# Editing a minibinder against shikimate kinase

The starting design was a helical, 68-residue minibinder that sat against an Actinomycetota shikimate kinase mainly through its first and third helices and its tail.

Target sequence: MKSLVLIGPAAAGKSTVGALVAAALGRPFIDLDEVAAAYYEEAGQPLDDLIRHIAHVGLVAAHRWWQPARAHAAVRVIGDHPNTVIAFGAGHSHFEDDVAAEPVHHALADCFVVLLLPAADPEVAHRVLADRCTQERGEGWGGSTFLLDWVRSAQNLALADNVVYTGSRTAGEVADEVVGHVRHDAHR

Starting binder: MYKKLSPEERREIHIEVMDRFLEMYKQGASKEEFEKYIKKFKEDFPEFFPEYASDFEFVFDIFFPKNN

Computed backbone of the complex, before any changes:
Amino acid sequence: MKSLVLIGPAAAGKSTVGALVAAALGRPFIDLDEVAAAYYEEAGQPLDDLIRHIAHVGLVAAHRWWQPARAHAAVRVIGDHPNTVIAFGAGHSHFEDDVAAEPVHHALADCFVVLLLPAADPEVAHRVLADRCTQERGEGWGGSTFLLDWVRSAQNLALADNVVYTGSRTAGEVADEVVGHVRHDAHR
Amino acid sequence: MYKKLSPEERREIHIEVMDRFLEMYKQGASKEEFEKYIKKFKEDFPEFFPEYASDFEFVFDIFFPKNN
Repeated sequence: MKSLVLIGPAAAGKSTVGALVAAALGRPFIDLDEVAAAYYEEAGQPLDDLIRHIAHVGLVAAHRWWQPARAHAAVRVIGDHPNTVIAFGAGHSHFEDDVAAEPVHHALADCFVVLLLPAADPEVAHRVLADRCTQERGEGWGGSTFLLDWVRSAQNLALADNVVYTGSRTAGEVADEVVGHVRHDAHR
Repeated sequence: MYKKLSPEERREIHIEVMDRFLEMYKQGASKEEFEKYIKKFKEDFPEFFPEYASDFEFVFDIFFPKNN
């Protein structure tokens, strides 16, 4: 059985929907953001070094520097968890450089990949996700530096076997659609 | 009122805050303790906080992954 990998921008509902899909399919669920610290250490770019890097060169430069750790974590979690529903963090499927992305794209070729977006229009999707982040954080927090890049990611679109537009639906309704896609794929 | 900082002092403060975040994380500080620290920083350096808000947000999300 192929693993199901949920990709998409931050706040798209990947972890919530992923947990519901896993329960419905009777499969384990892994949120990569929750388990990745050890994988980053394997890559020689642990969280300690990332945070110090951000302090010295800024978030954008540090995030680009951190691509090998992000790619390694994505490849390793797929290898460690067959027949599993896996939620990727936004930076685990979208990369600044094509060369950095290649190992992840190869690993995902053996998975069923679903992209979650709030809407097909990138401007609408970005506004919805930015508003969610503001509600969760309060005023004074910026939107994510990378959020629009993640929303309009051509990499994510190319990776997806299915794109699921969440709209105003509940997580349960979105999960039901994703379950349907997984079951349809299993019978092809 | 809040003191005026040179570019070098701003960088030193940023490094110190990031080192403090990491130390708090290693010591097992709660999400609430981090939120309290960030709130205090916003109060002490209101004209400075927007400059680093994205950095703080990103690090906070790494330490306390939310449902995405």

Helix 1 lay along target D48, I51, A55 and H56. Helix 3 covered a hydrophobic patch around target I51, I54 and L59 and reached target R137, W141 and T145, while the tail hydrogen-bonded to the backbone of target G13 and K14. Below, kinase residues are always marked "target"; the rest are the binder's.

All structures and binding effects here are model predictions, not experimental findings. Each mutant was built on and compared with the incumbent, the best design up to that point.

## Mutant 1: F58Y, N67G

F58 rested against target I54, L59, H63 and F146, while N67 grazed target S15 and T16. According to the prediction, these edits made the binder no better or worse at holding the target, so the incumbent stayed. Y58 kept those neighbours and hydrogen-bonded to target H63, perhaps only repaying the cost of burying its hydroxyl.

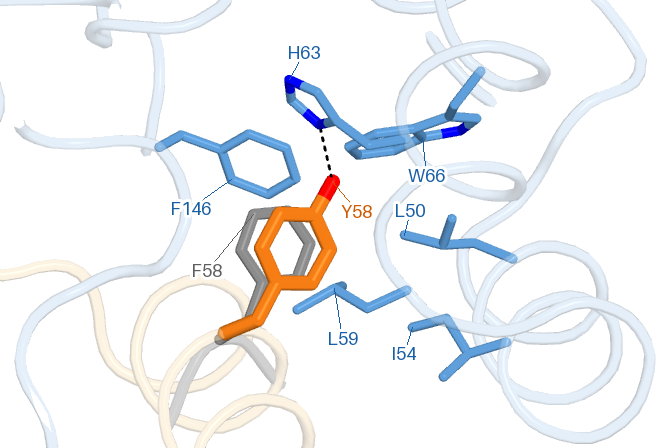
F58Y near target I54, L59 and H63, with the old side chain gray, the new one orange and target residues blue. Only one of the repeated predictions is pictured each time, with dashes for its possible hydrogen bonds; only those that persist from model to model count as bonds in the text.

## Mutant 2: M18F, S54E

M18 lay on target I51 and A55, and S54 hydrogen-bonded to target T145. With these edits, the binder was predicted to bind less readily, and the pair was dropped. F18 shifted to target I54 and A55, while E54 added contact with target S144 and a bond to the target T145 backbone. These contacts do not explain the loss.

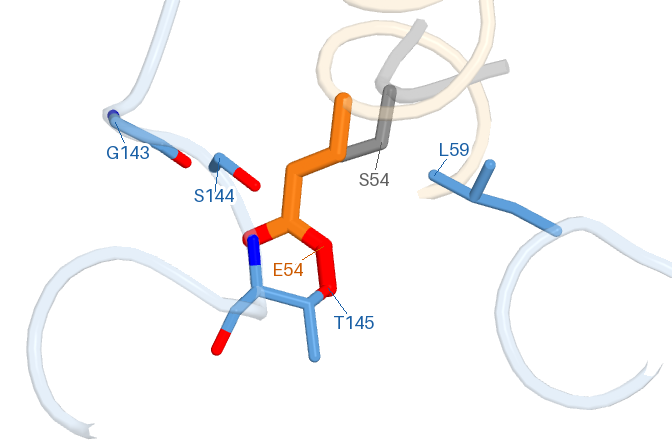
S54E beside target S144 and T145.

## Mutant 3: M18F, L22A, S54E, E57N

The previous pair returned with edits at L22, which touched target D48, and E57, which formed a salt bridge with target R137. Judged against the incumbent, the set improved predicted binding, and all four edits were carried forward.

F18 spanned target I51, I54 and A55, and A22 met target D48, I51 and R52. Both D19 and E23 gained salt bridges to target R52, while N57 gave up its predecessor's bridge. The small alanine may have let helix 1 settle closer, though its effect cannot be separated from that of E57N.

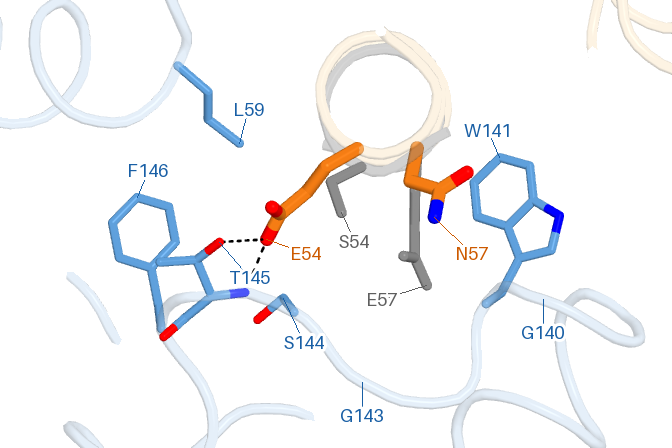
E57N and S54E near target W141, S144 and T145.

## Mutant 4: F18V, K42N, D55E, F56Y

F18 covered target I51, I54 and A55, D55 touched target I54, K42 skimmed target R137, and F56 had no lasting contact. This variant was modelled as a much weaker binder than the incumbent and was discarded. V18 no longer reached target I54, and A22 lost target I51. Removing the ring plausibly left a gap, although the other edits may have contributed.

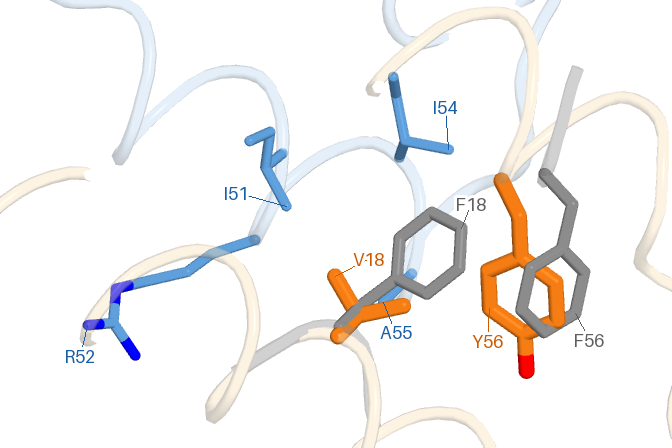
F18V and F56Y with target I51, I54 and A55.

## Mutant 5: M1P, H14L

H14, on helix 1, leaned on target A55, while M1 made no regular contact. The edits seemed to enhance predicted affinity, and both were kept. L14 still touched target A55, and P1 stayed off the interface. Leucine may suit that alanine's methyl group better than polar histidine does, but neither edit was tested alone.

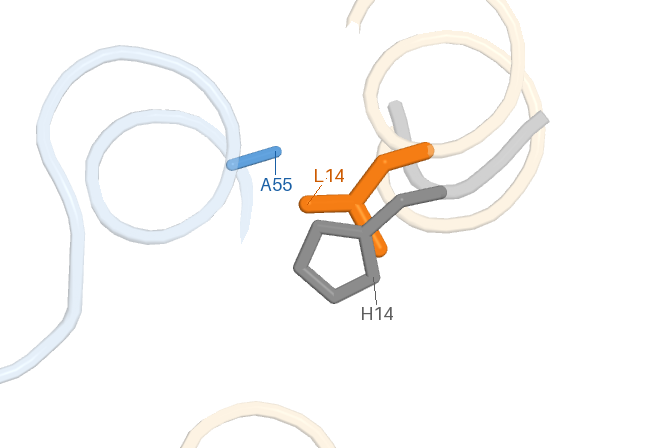
H14L beside target A55.

## Mutant 6: R11Q, D19G, A22M, E54F

R11 bonded to the target A55 backbone, D19 and A22 met target R52, and E54 bonded to target T145. The computed consequence was weakened binding, so the incumbent stood. F54 found neighbours including target W141 and F146, but its ring could not keep the hydrogen bond, and both bridges to target R52 vanished. Those polar losses probably outweighed the new packing.

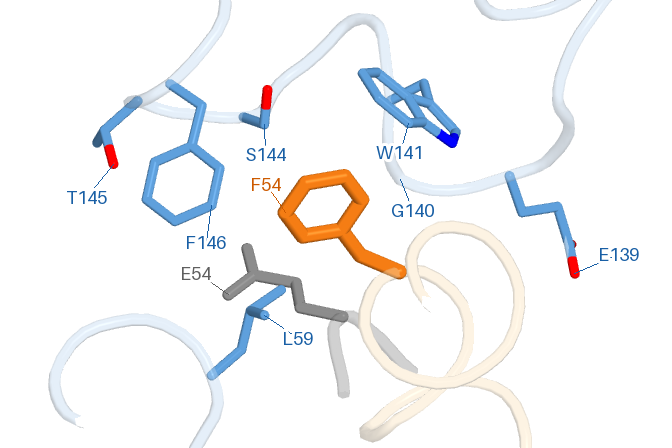
E54F among target L59, W141, S144 and F146.

## Mutant 7: D19A, F58Y

D19 paired with target R52, and F58 occupied the patch around target I54 and L59. The prediction left the binder's hold about the same, and neither edit was kept. A19 lost the bridge, while E54 gained bonds to the backbone of target G143 and S144. Either that bridge was dispensable or gains elsewhere offset it.

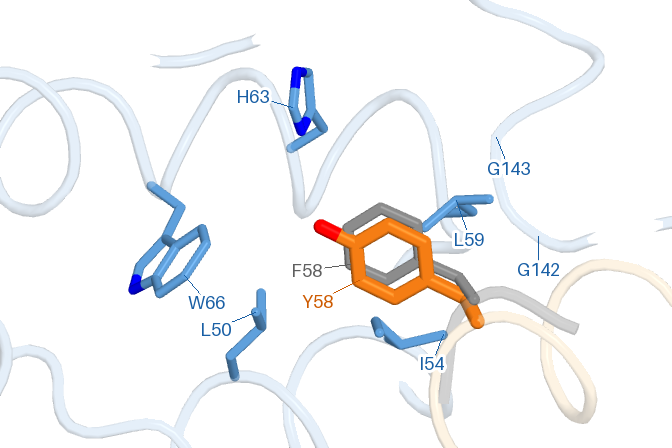
F58Y near target I54, L59 and G142.

## Mutant 8: R11Q, N67G

R11 bonded to the target A55 backbone, while N67 touched target S15 and bonded to target E34. So edited, the binder was expected to bind much as before, and the incumbent remained. Q11 bonded to the backbone of target A55 and H56, suggesting that a neutral donor could replace arginine. G67 made only faint contacts.

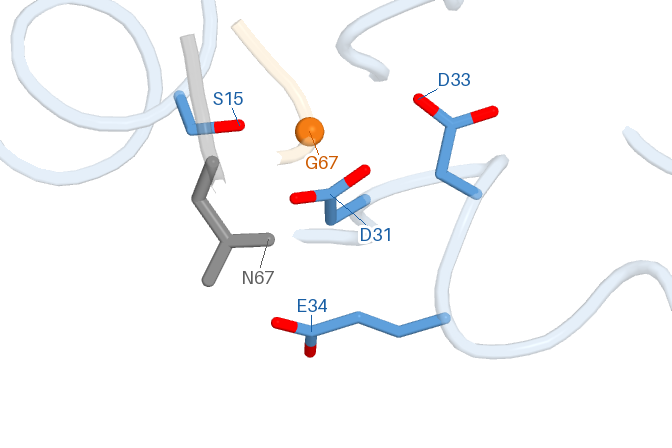
N67G near target S15, D31 and E34.

## Mutant 9: R11Q, D55S, F58Y, K66R

Besides the familiar positions 11 and 58, this mutant changed D55, which touched target I54 and bonded to the target L59 backbone, and K66, which lay against target R137. Relative to the incumbent, it diminished predicted binding and was set aside.

S55 largely withdrew, and R66 bridged to target E136 but sat near the likewise positive target R137. Since R11Q and F58Y had appeared in neutral mutants, D55S and K66R are the likelier causes.

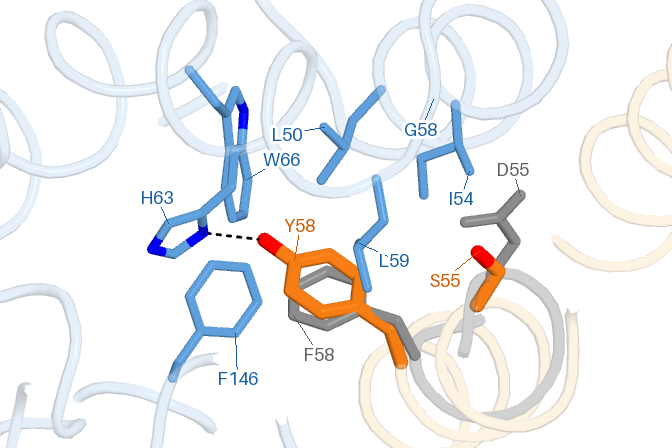
F58Y and D55S near target I54, L59 and H63.

## Mutant 10: I15M, F21L, F58L, K66I

I15 touched target A55 and H56, F21 brushed target I51, F58 reached as far as target H63, G142 and F146, and K66 met target R137. The variant was a weaker predicted binder than the incumbent and was not kept. L58 retained only target I54 and L59, although I66 gained neighbours including target W141. Leucine may have been too small to replace the ring at 58.

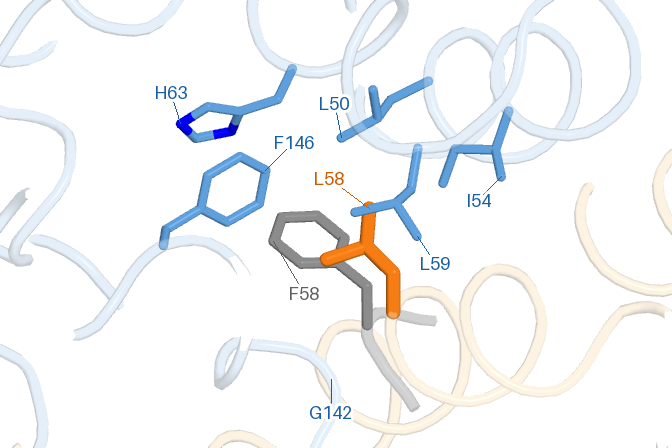
F58L with target I54, L59, H63 and F146.

## Mutant 11: L14E, N68E

L14 sat on target A55, while N68 touched target A11 and made a backbone hydrogen bond with target K14. In the model, the edits seemed to diminish affinity sharply, and both were rejected. Each glutamate made only glancing contact. A charged group likely suited the nonpolar contact at 14 poorly, and losing the tail's bond may have compounded that.

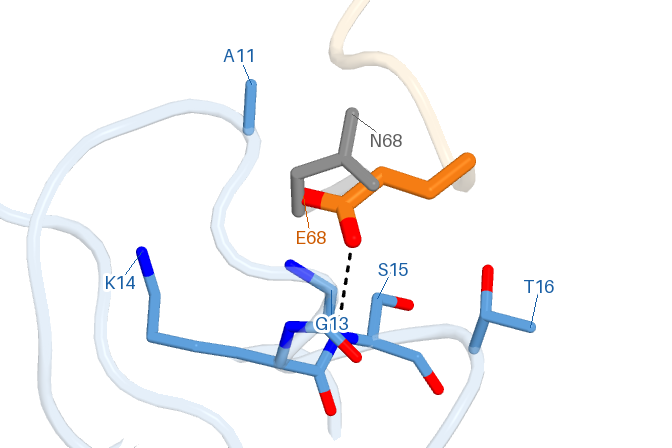
N68E near target A11, G13 and K14, with the old binder laid onto the new pose.

## Mutant 12: F63H, N68L

F63, on helix 3, only grazed target I51, while N68 tied the tail to target A11 and K14. The predicted result was weakened binding, leaving the incumbent in place. H63 had no stable contact, and L68 lost the backbone bond. Leucine has the same backbone groups as asparagine, so the tail probably shifted.

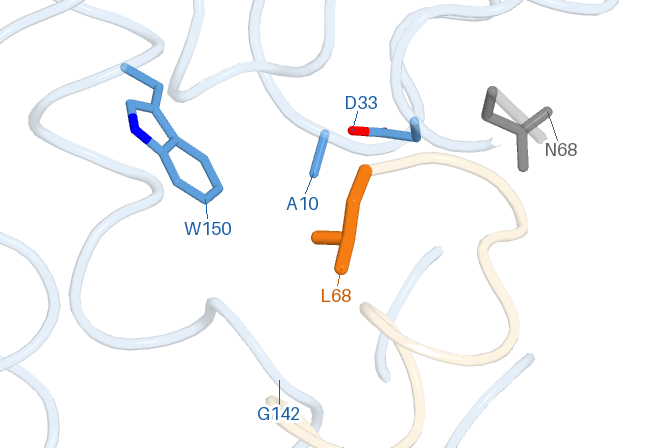
N68L with target A10 and D33, the old binder overlaid on the new pose.

## Mutant 13: R11M, L14K, A22L, N68S

R11 and L14 engaged target A55, A22 nestled against target D48, I51 and R52, and N68 bonded to target K14. According to the prediction, the edits made the binder worse at holding the target, and none was retained.

S68 preserved a backbone bond, and binder K14 bonded to the backbone of target I54 and A55. However, M11 lost its bond, L22 touched only target D48, and E23 lost target R52. As with methionine, bulk at 22 may have pushed helix 1 away.

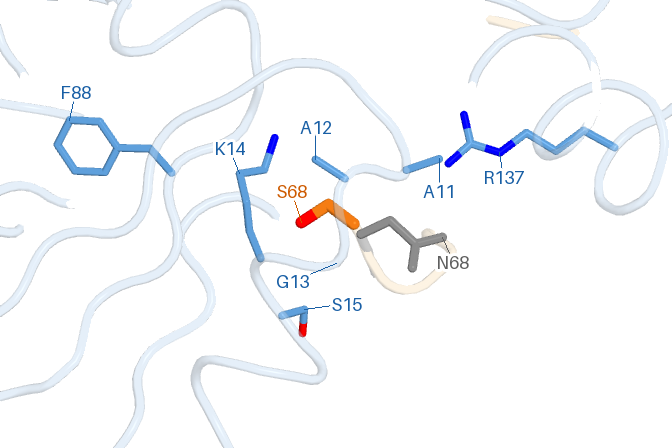
N68S beside target G13, K14 and S15.

## Mutant 14: F21L, A53Q

F21 scarcely reached target I51, and A53, on helix 3, had no consistent partner. With these edits, the binder was predicted to bind more readily and became the incumbent. L21 remained marginal, and Q53 only skimmed target E139 and G140. Elsewhere, Y25 gained target D48 and E54 gained target L59. The benefit may have been indirect, as the edited residues' own contacts do not explain it.

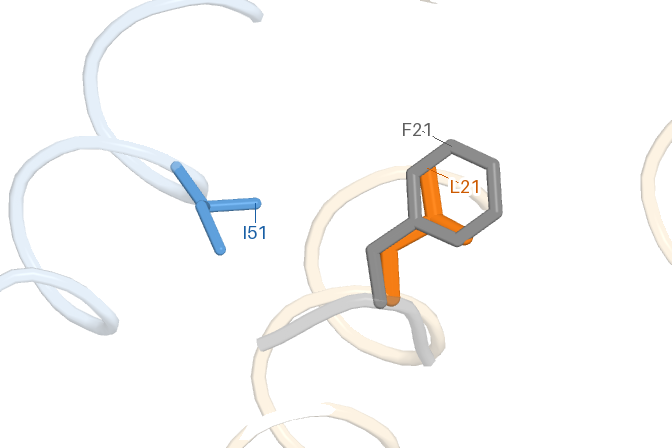
F21L near target I51.

## Mutant 15: L14R, I15V, D19N, D61Q

L14 touched target A55, I15 touched target H56, D19 bridged to target R52, and D61 brushed target R137 and G142. Against the incumbent, these edits reduced computed binding and were dropped. R14 bonded to the backbone of target I54 and A55, but N19 lost the bridge and R11 lost its bond. Because D19A had been tolerated in mutant 7, the bridge alone seems an insufficient explanation.

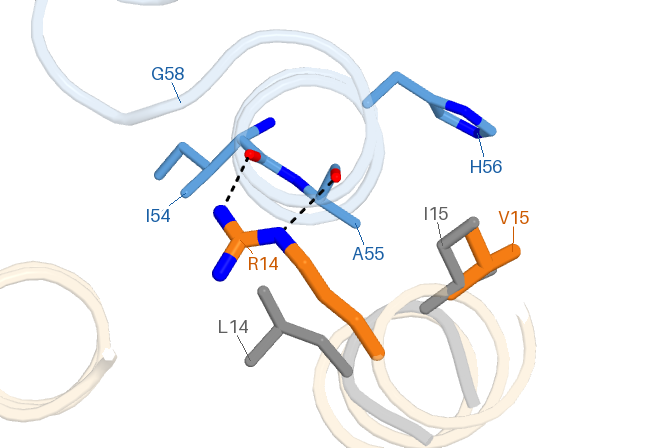
L14R and I15V beside target I54, A55 and H56.

## Mutant 16: Y25E, Q53D

Y25, on helix 1, covered target L47, D48 and I51, while Q53 lightly touched target E139 and G140. This variant was modelled as a weaker binder than the incumbent, which stayed. E25 placed a negative charge near target D48, and D53 lost contact. Repulsion from acidic target residues is a plausible cause.

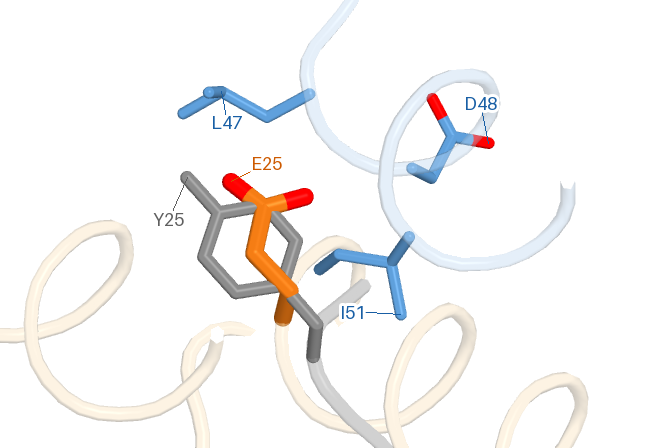
Y25E with target L47, D48 and I51.

## Mutant 17: F58Y, N67G

In this background, F58 contacted target L50, I54, L59, H63 and G142, and N67 made only slight contacts. The edits seemed to leave predicted affinity intact and were not adopted. Y58 again bonded to target H63 without evident benefit, suggesting that the ring mattered more than the hydroxyl.

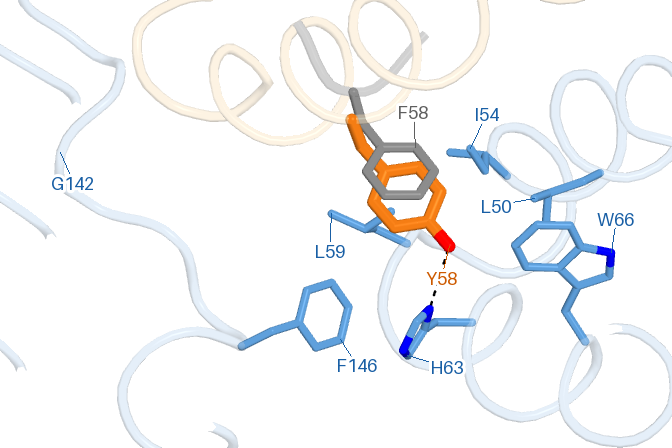
F58Y among target L50, I54, L59 and H63.

## What this target wants from a binder

The best design was mutant 14, which carried M1P, H14L, M18F, F21L, L22A, A53Q, S54E and E57N. It was predicted to bind far better than the start, with a confidently modelled interface.

Final binder: PYKKLSPEERREILIEVFDRLAEMYKQGASKEEFEKYIKKFKEDFPEFFPEYQEDFNFVFDIFFPKNN

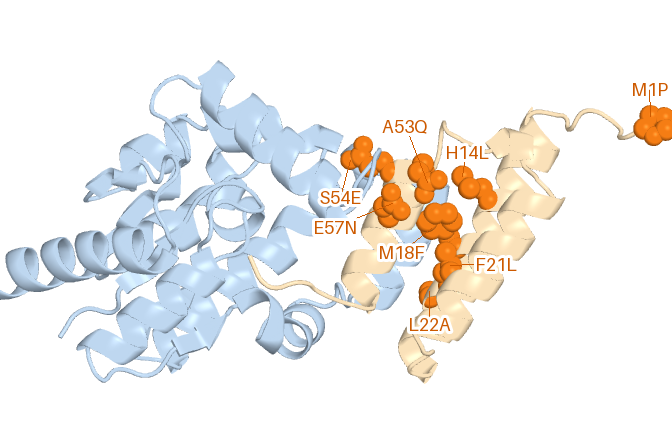
The final complex, with the target pale blue, the binder pale orange and side chains that differ from the start as orange spheres.

The predictions favor hydrophobic cover over target I51, I54, A55 and L59, with aromatic rings at binder positions 18 and 58, leucine at 14, and support from Y25, V59 and I62. They also favor a small residue at 22, with acidic D19 and E23 nearby to meet target R52. Around that core, they favor a hydrogen-bond donor at 11, glutamate at 54 facing target S144 and T145, and a residue such as asparagine at 68 that keeps the tail backbone bonded to target K14 and S15.

The changes to avoid appear to be smaller side chains at 18 or 58, bulk at 22, charge at 14, an acid beside target D48, phenylalanine at 54, and glutamate or leucine at 68. Every mutant combined edits, so these single-position preferences remain inferences.